# Tuning a nanobody against a Brevibacterium YlxR domain

The target was a YlxR domain-containing protein from Brevibacterium. Its binding site combined two helical surfaces with adjoining strands and loops, mixing hydrophobic and charged side chains. All structures and outcomes described here were computed, not measured.

Target sequence: MVSSNSAPERMCIGCRARAPQNDLLRLVLQTEPLRIAVDEDRALPGRGAWIHPQADCLEKAVKKSAFAAAFKQRIPRSAYEDHGKWLQKMDNK

Starting nanobody: QVQLVETGGGSVQAGDSLTLSCAASERIPGVDIMGWYRQVPGKEREPVAALRLSSGGTNYADSVEGRFTISRDNAKNTMYLRMSSLKPEDTAVYYCAAIFSVRSRIYLYYWGQGTQVTVSS

Co-folded model of the target and the binder:
């Protein structure tokens, strides 16, 4: 039985530290196209990965291929860089 | 729990206007980009308009520039897409997106459930 005041701990795939899951984002892998999505409601199907919502942790995950390890398949860059060049145009005046 | 809720979709005639709304149930930590994407059956979801919350900077798909305007109510967690001069090719499911962006390299998406816009000639 899980107590009402316990938040499960998960390991951040970036920094590998354990943290309460409420401090972490749950990520799932969607298909068609292959894309990493945030599962805020913890209702999306599939294998989940957990990560701090911090630049350092996300950069470590990319550098160490942590998404591939977590989702047990190759993860193309497009899965987390989706439309990035188009979005960057907001920064040009 | 954060949810993005789209409203304002419907069926209209070519030349008409519609305004879509996207309300977040609460502020999403770390999100600095809000946007609208659309999807036609059999095609991939494509960006339509985006707004950087911190700067107010915007971008539009070429096919909608000059016709669509993205905006945000500063006092609310609500974003809008005003669509004018609608064309049949604007027919699609429109999705609100909140985007956690890291160093302009990593983009993680929170998606709404979508709202249908249908434009008849």
């Amino acid at each position: 039985m899980v107590s009402s005041n316990s938040a499960p701990e998960r390991m951040c795939i970036g920094c590998r530290a354990r943290a309460p899951q409420n401090d972490l984002l749950r990520l799932v892998l969607q298909t068609e196209p292959l894309r990493i999505a945030v599962d805020e409601d913890r209702a999306l199907p599939g294998r989940g990965a957990w990560i701090h919502p911090q630049a350092d942790c996300l950069e470590k995950a990319v550098k160490k291929s942590a998404f591939a390890a977590a989702f047990k398949q190759r993860i193309p860059r497009s899965a987390y860089e989706d439309h990035g060049k188009w979005l960057q145009k907001m920064d040009n005046k | 729990q954060v949810q993005l809720v789209e409203t304002g979709g419907g069926s209209v005639q070519a030349g008409d206007s519609l305004t879509l709304s996207c309300a977040a149930s609460e502020r999403i930590p770390g999100v600095d980009i809000m946007g609208w994407y659309r999807q036609v059956p059999g095609k991939e979801r494509e960006p339509v308009a985006a707004l950087r919350l911190s700067s107010g900077g915007t971008n539009y798909a070429d096919s909608v520039e000059g016709r669509f305007t993205i905006s945000r109510d500063n006092a609310k967690n609500t974003m809008y897409l005003r669509m004018s001069s609608l064309k049949p090719e604007d027919t699609a499911v429109y999705y609100c997106a909140a985007i956690f962006s890291v160093r302009s390299r990593i983009y993680l998406y929170y998606w709404g459930q979508g709202t249908q816009v249908t434009v008849s000639s």

Residues are numbered sequentially along each chain, not by an antibody scheme. In the starting model, the binder's CDR3 loop lay across target V38, L58 and Y80, while CDR2 faced the target helix bearing W86 and M90. Each candidate carried mutations in the binder and was compared with the working design, the best found up to that point.

## 1. R103K/Y109S

In CDR3, R103 formed a salt bridge with target E59, and Y109 hydrogen-bonded to the backbone of target V38 and D82. Here R103K/Y109S lowered predicted binding, and the mutations were dropped. The complex could not be modelled reliably. Lysine kept the charge whereas serine removed an aromatic ring, but their effects could not be separated.

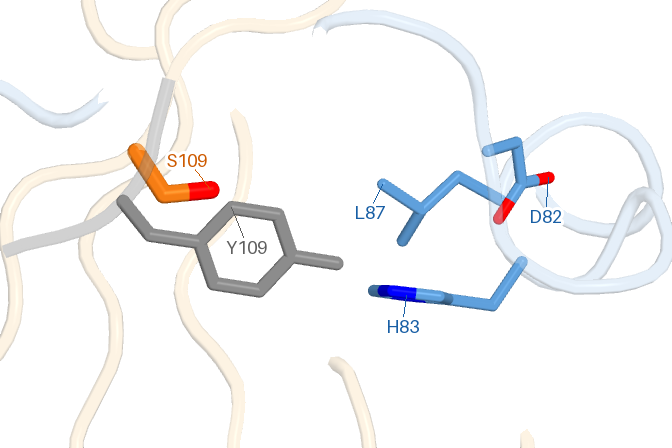
Y109S near target D82, H83 and L87, with the old side chain gray, the new one orange and target residues blue. Dashes in these pictures mark polar contacts in a single prediction; the discussion ignores those that don't recur across predictions.

## 2. Y107W

Y107, in CDR3, paired its backbone with target Y80, touched E81, G84 and L87, and hydrogen-bonded to Q88. In the Y107W variant, the predicted interaction was weakened, so tyrosine stayed. No dependable binding mode emerged. The larger indole may have fitted poorly so close to the target helix.

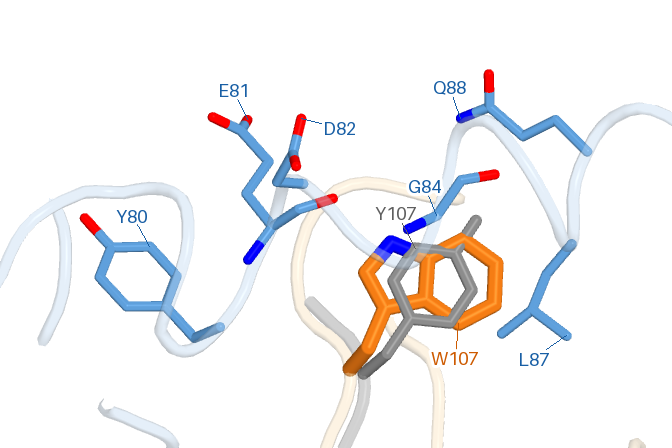
Y107W with target Y80, E81, G84, L87 and Q88.

## 3. L51W/Y110W

L51, in CDR2, only grazed target M90, while Y110, in CDR3, rested against target V38 and E40. Relative to the working design, L51W/Y110W was predicted to bind better, and both mutations were carried forward.

Each tryptophan kept its predecessor's contacts, but CDR3 settled differently. Binder F100 exchanged target L58 for L25 and V38, binder L108 reached target L27, and binder Y107 lost its bond to target Q88. Fuller coverage of the hydrophobic strand surface may have helped, though this candidate could not apportion the credit.

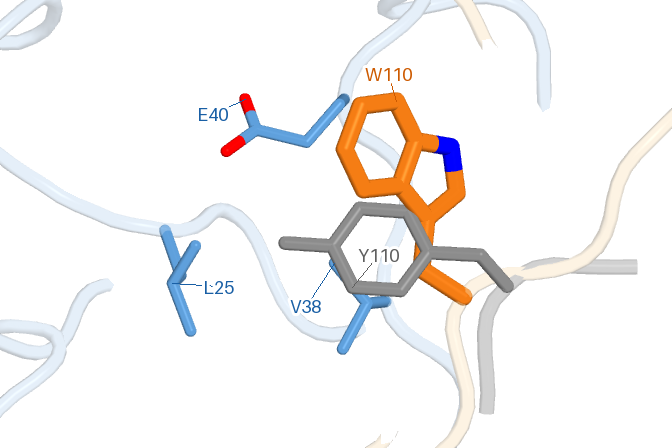
Y110W with target L25, V38 and E40.

## 4. W110Y

This mutation restored tyrosine where W110 lay against target V38 and E40, leaving binder W51 in place. Under W110Y, predicted affinity went down, and tryptophan was retained. Tyrosine touched the same residues, so the broader indole probably covered them better. The reversion supported W110 without establishing any role for W51.

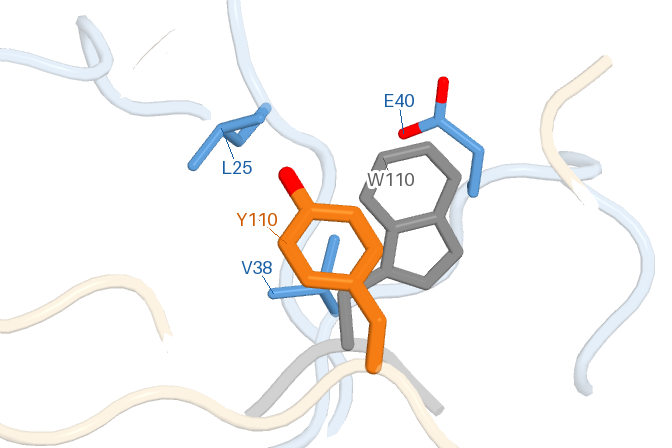
W110Y with target L25, V38 and E40.

## 5. V102I/I106L

In CDR3, V102 touched target A55, L58 and E59, and I106 touched target L58, V62 and Y80. V102I/I106L was expected to lower affinity and was not kept. I102 shifted from target A55 toward V62, while L106 left target L58 and met E81. Both side chains remained hydrophobic, suggesting that shape mattered along this helix.

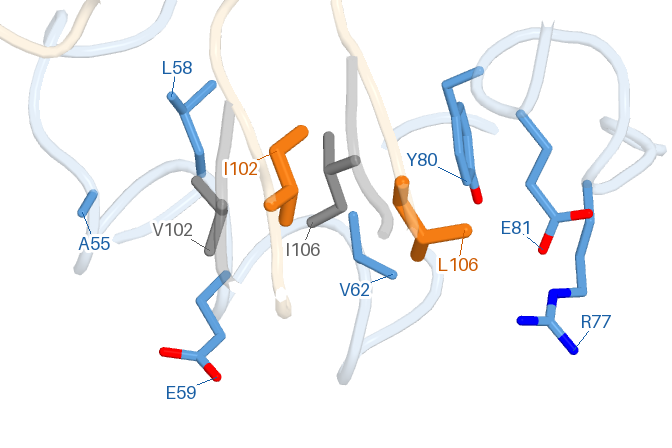
V102I/I106L with target A55, L58, E59, V62, Y80 and E81.

## 6. R105N

R105, in CDR3, formed a salt bridge with target E81 but also lay near the like charge of target R77. Here R105N reduced predicted binding, so arginine remained. Asparagine only skimmed target Y80, E81 and Q88, and binder S104 lost its hold on Q88. These losses apparently outweighed any relief from repulsion.

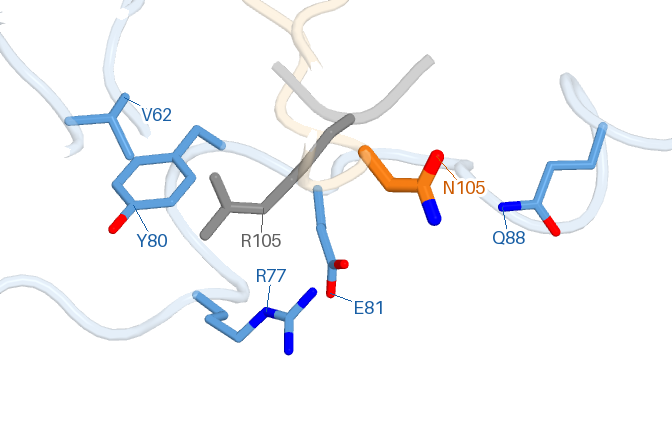
R105N with target R77, Y80, E81 and Q88.

## 7. G57K/F100M

G57, in CDR2, had little contact with target M90, while F100, in CDR3, lay against target L25, V38 and P53. In the G57K/F100M variant, the predicted interaction was strengthened, and the pair joined the working design.

K57 leaned on target M90 and hydrogen-bonded to the backbone of target K93, whereas M100 merely brushed target P53 and L58. Lysine, with a hydrocarbon stem and a hydrogen-donating tip, seemed the likelier contributor, but the mutations had arrived together.

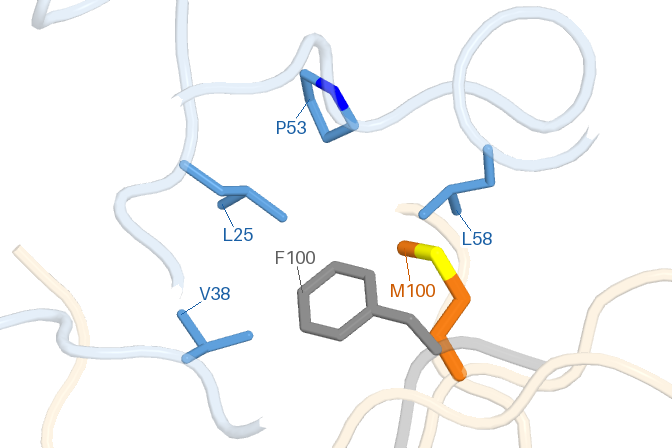
F100M with target L25, V38, P53 and L58.

## 8. Y109T

Binder Y109 now rested on target R35 and still paired its backbone with target V38. Relative to the working design, Y109T was predicted to bind far worse and was discarded. The binder could not be placed with confidence. Threonine has the same backbone bonding groups, so the tyrosine side chain probably helped hold this segment in position.

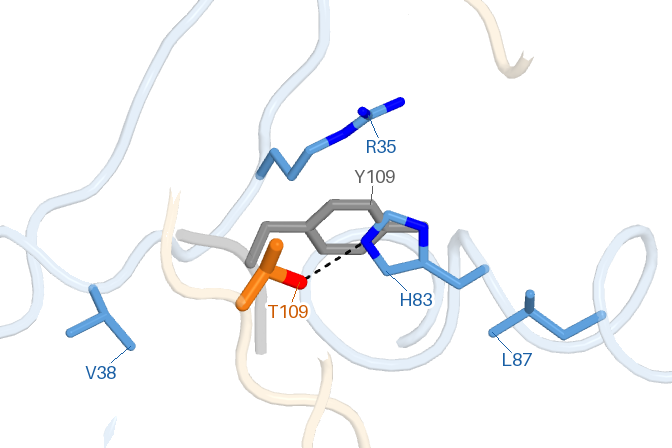
Y109T with target R35, V38, H83 and L87.

## 9. K57Y/Y109D

Binder K57 engaged target M90 and K93, and Y109 engaged target R35 and V38. Under K57Y/Y109D, predicted affinity fell sharply, and neither mutation was kept. The model gave no trustworthy arrangement. Aspartate might have paired with target R35, but nothing suggested a rescue, and the simultaneous loss of lysine obscured the cause.

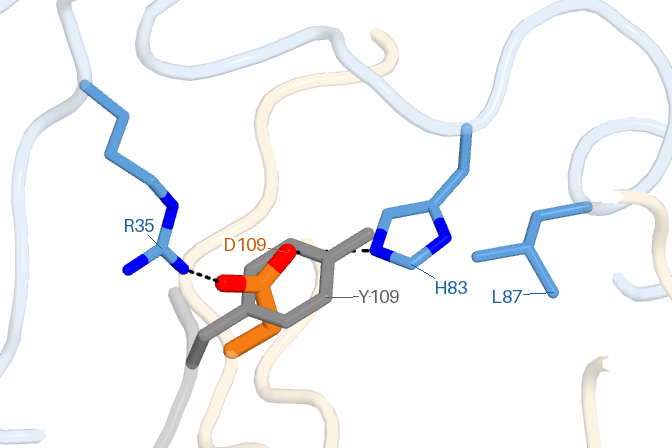
Y109D with target R35, H83 and L87.

## 10. S101V

S101, in CDR3, made no consistent contact with the target. S101V was expected to raise affinity and entered the working design. Valine made no consistent contact either. Elsewhere, binder K57 settled against target K93, while binder S104 and I106 lost contacts with target Q88 and E59, respectively. These changes did not clearly explain the gain, although a β-branched residue might have stiffened the loop.

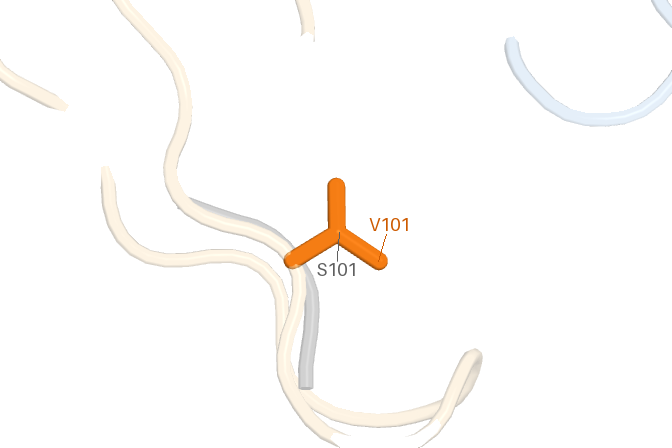
S101V, with no target residue close enough to be drawn.

## 11. Y109Q

Binder Y109 still lay against target R35, its backbone bonded to target V38. Here Y109Q greatly lowered predicted binding and was set aside. The binding geometry was left uncertain. Glutamine is longer than threonine and can also form hydrogen bonds, so the missing feature was plausibly the aromatic ring.

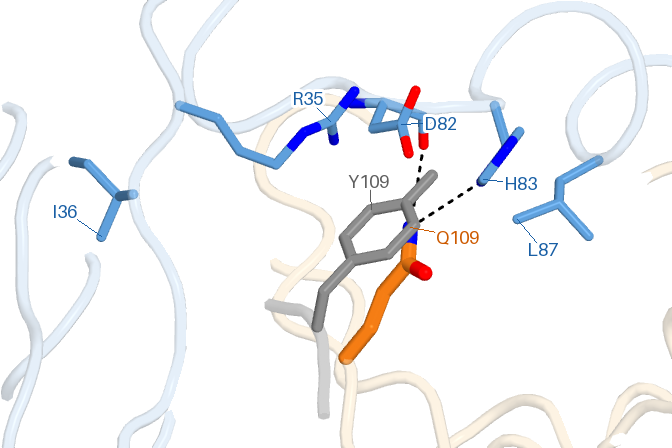
Y109Q with target R35, I36, D82, H83 and L87.

## 12. N59F

N59, in CDR2, touched target W86 and hydrogen-bonded to its backbone. In the N59F variant, the predicted interaction was severely weakened, so asparagine stayed. Phenylalanine spread over target W86, K89, M90 and K93 but could not make the hydrogen bond, and binder I33 lost contact with target M90. Wider contact apparently could not replace a well-placed polar group.

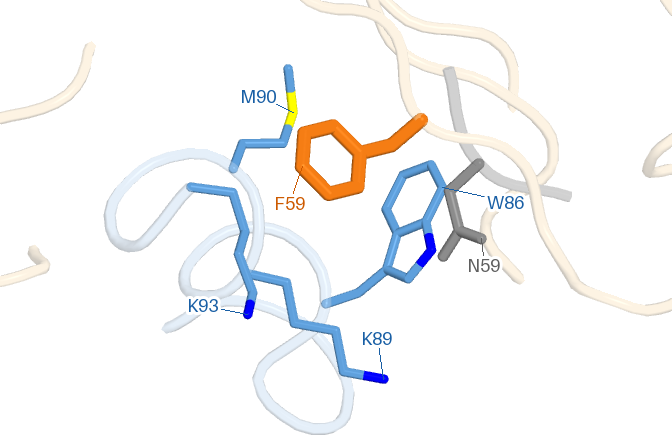
N59F with target W86, K89, M90 and K93.

## 13. K57G

This reversion removed the binder lysine that touched target M90 and K93 and bonded to the K93 backbone. Relative to the working design, K57G was predicted to bind much worse, and lysine was retained. Glycine scarcely reached target M90, and a new contact there from binder N59 did not compensate. This isolated the value of K57, which probably came from gripping the end of the helix.

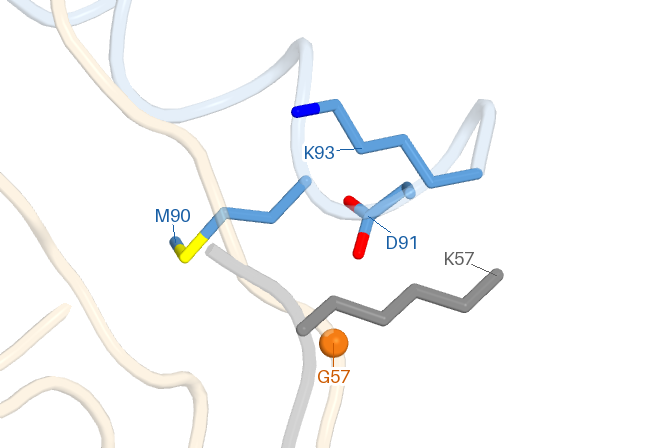
K57G with target M90, D91 and K93.

## 14. L108Y/Y109D

L108, in CDR3, sat among target L27, V38 and L58, while Y109 met target R35 and V38. Under L108Y/Y109D, predicted affinity dropped steeply, and the pair was rejected. No reliable complex was obtained. A large, polar-tipped ring may have suited the hydrophobic cluster poorly, but losing Y109 could have been enough.

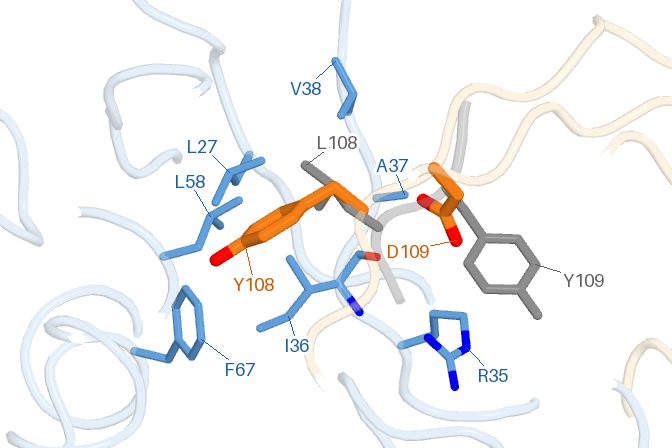
L108Y/Y109D laid onto the earlier design's pose, with target L27, R35, V38, L58 and F67.

## 15. V102L/R105P

By now, binder V102 touched target A55, and R105 only skirted target V62, Y80 and E81. V102L/R105P was expected to reduce affinity greatly and was not adopted. The binder's placement was unresolved. Proline restricts the backbone and may have distorted CDR3, although the larger leucine could also have contributed.

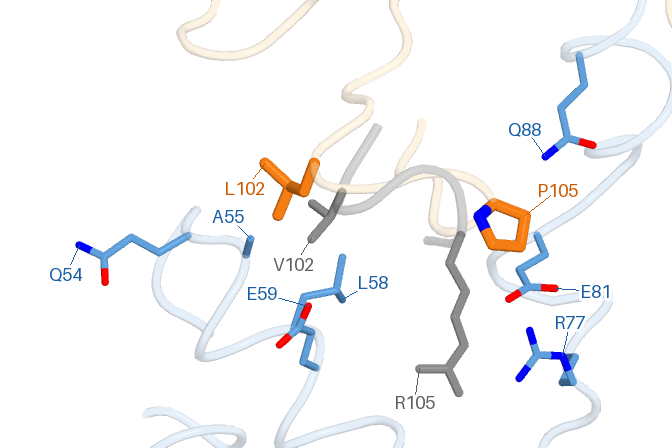
V102L/R105P with target A55, L58, E59, R77 and E81.

## 16. L108F/Y109A

Binder L108 contacted target L27, V38 and L58, and Y109 contacted target R35 and V38. Here L108F/Y109A cut predicted binding sharply, leaving the working design unchanged. The model found no convincing binding mode. Because Y109 was again replaced, the result could not show whether position 108 tolerated a ring.

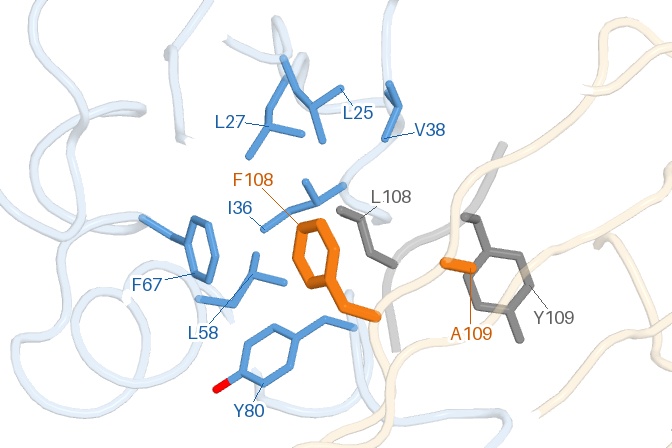
L108F/Y109A with target L25, L27, I36, V38, L58 and F67.

## 17. I106L

Binder I106 nestled against target L58, V62 and Y80. In the I106L variant, the predicted interaction was greatly weakened, and isoleucine stayed. Leucine kept those neighbours and added target F67, but binder framework residues Q39, E44 and R45 all lost their contacts with target E32. Moving the side-chain branch may have shifted how the whole nanobody sat.

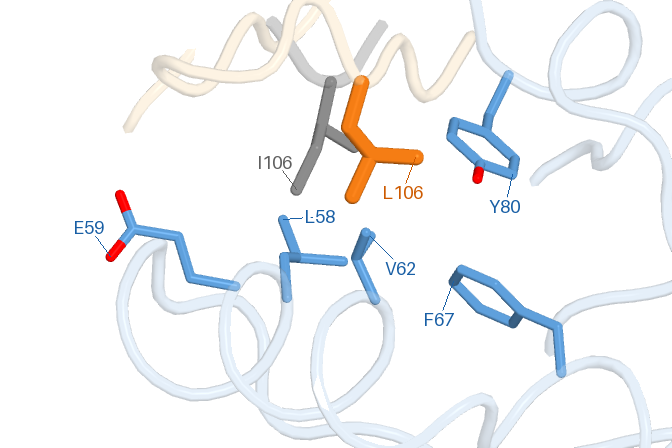
I106L with target L58, V62, F67 and Y80.

## 18. I33L/R52F

I33, in CDR1, touched target L87 and M90, while R52, in CDR2, lay against target M90 and formed a salt bridge with D91. Relative to the working design, I33L/R52F was predicted to bind far worse and was discarded. The complex could not be modelled with confidence. Loss of the salt bridge was a plausible cause, but neither mutation was tested alone.

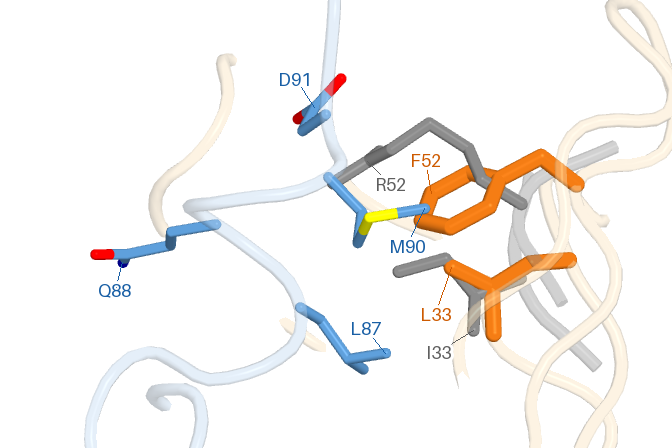
I33L/R52F with target L87, Q88, M90 and D91.

## The resulting design

The best design was candidate 10, carrying L51W/G57K/F100M/S101V/Y110W. It was predicted to bind far better than the starting nanobody, with a confidently modelled interface.

Final nanobody: QVQLVETGGGSVQAGDSLTLSCAASERIPGVDIMGWYRQVPGKEREPVAAWRLSSGKTNYADSVEGRFTISRDNAKNTMYLRMSSLKPEDTAVYYCAAIMVVRSRIYLYWWGQGTQVTVSS

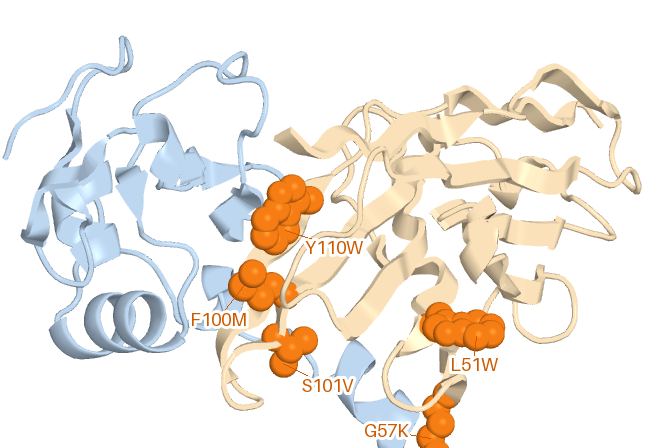
The whole final complex, with the target pale blue, the binder pale orange and side chains that differ from the start as orange spheres.

## What the target wanted from a binder

The predictions favored a closely fitted stretch of CDR3 at binder positions 106–110. It called for isoleucine at 106 against target L58, V62 and Y80, tyrosines at 107 and 109 with backbones paired to target Y80 and V38, and tryptophan at 110 over target L25, V38 and E40. Leucine at 108 occupied the hydrophobic cluster around target L27, though it was never varied alone. Valine at 101 and arginine at 105 were also preferred, despite little or no direct contact in the final model.

Along the target helix bearing W86 and M90, the predictions favored binder side chains able to hydrogen-bond to the backbone: lysine at 57 for target K93 and asparagine at 59 for target W86. Binder R52 and R103 supplied salt bridges, the former to target D91 and the latter to D56 and E59, but their individual value was not isolated. Nor was that of binder W51 or M100.

The changes to avoid were replacing binder Y109, removing the K57 side chain, enlarging Y107, putting phenylalanine at 59 and swapping I106 for leucine. The last two reached more target residues yet sharply lowered predicted affinity, suggesting that this surface rewarded exact shape and well-placed hydrogen bonds more than added contact.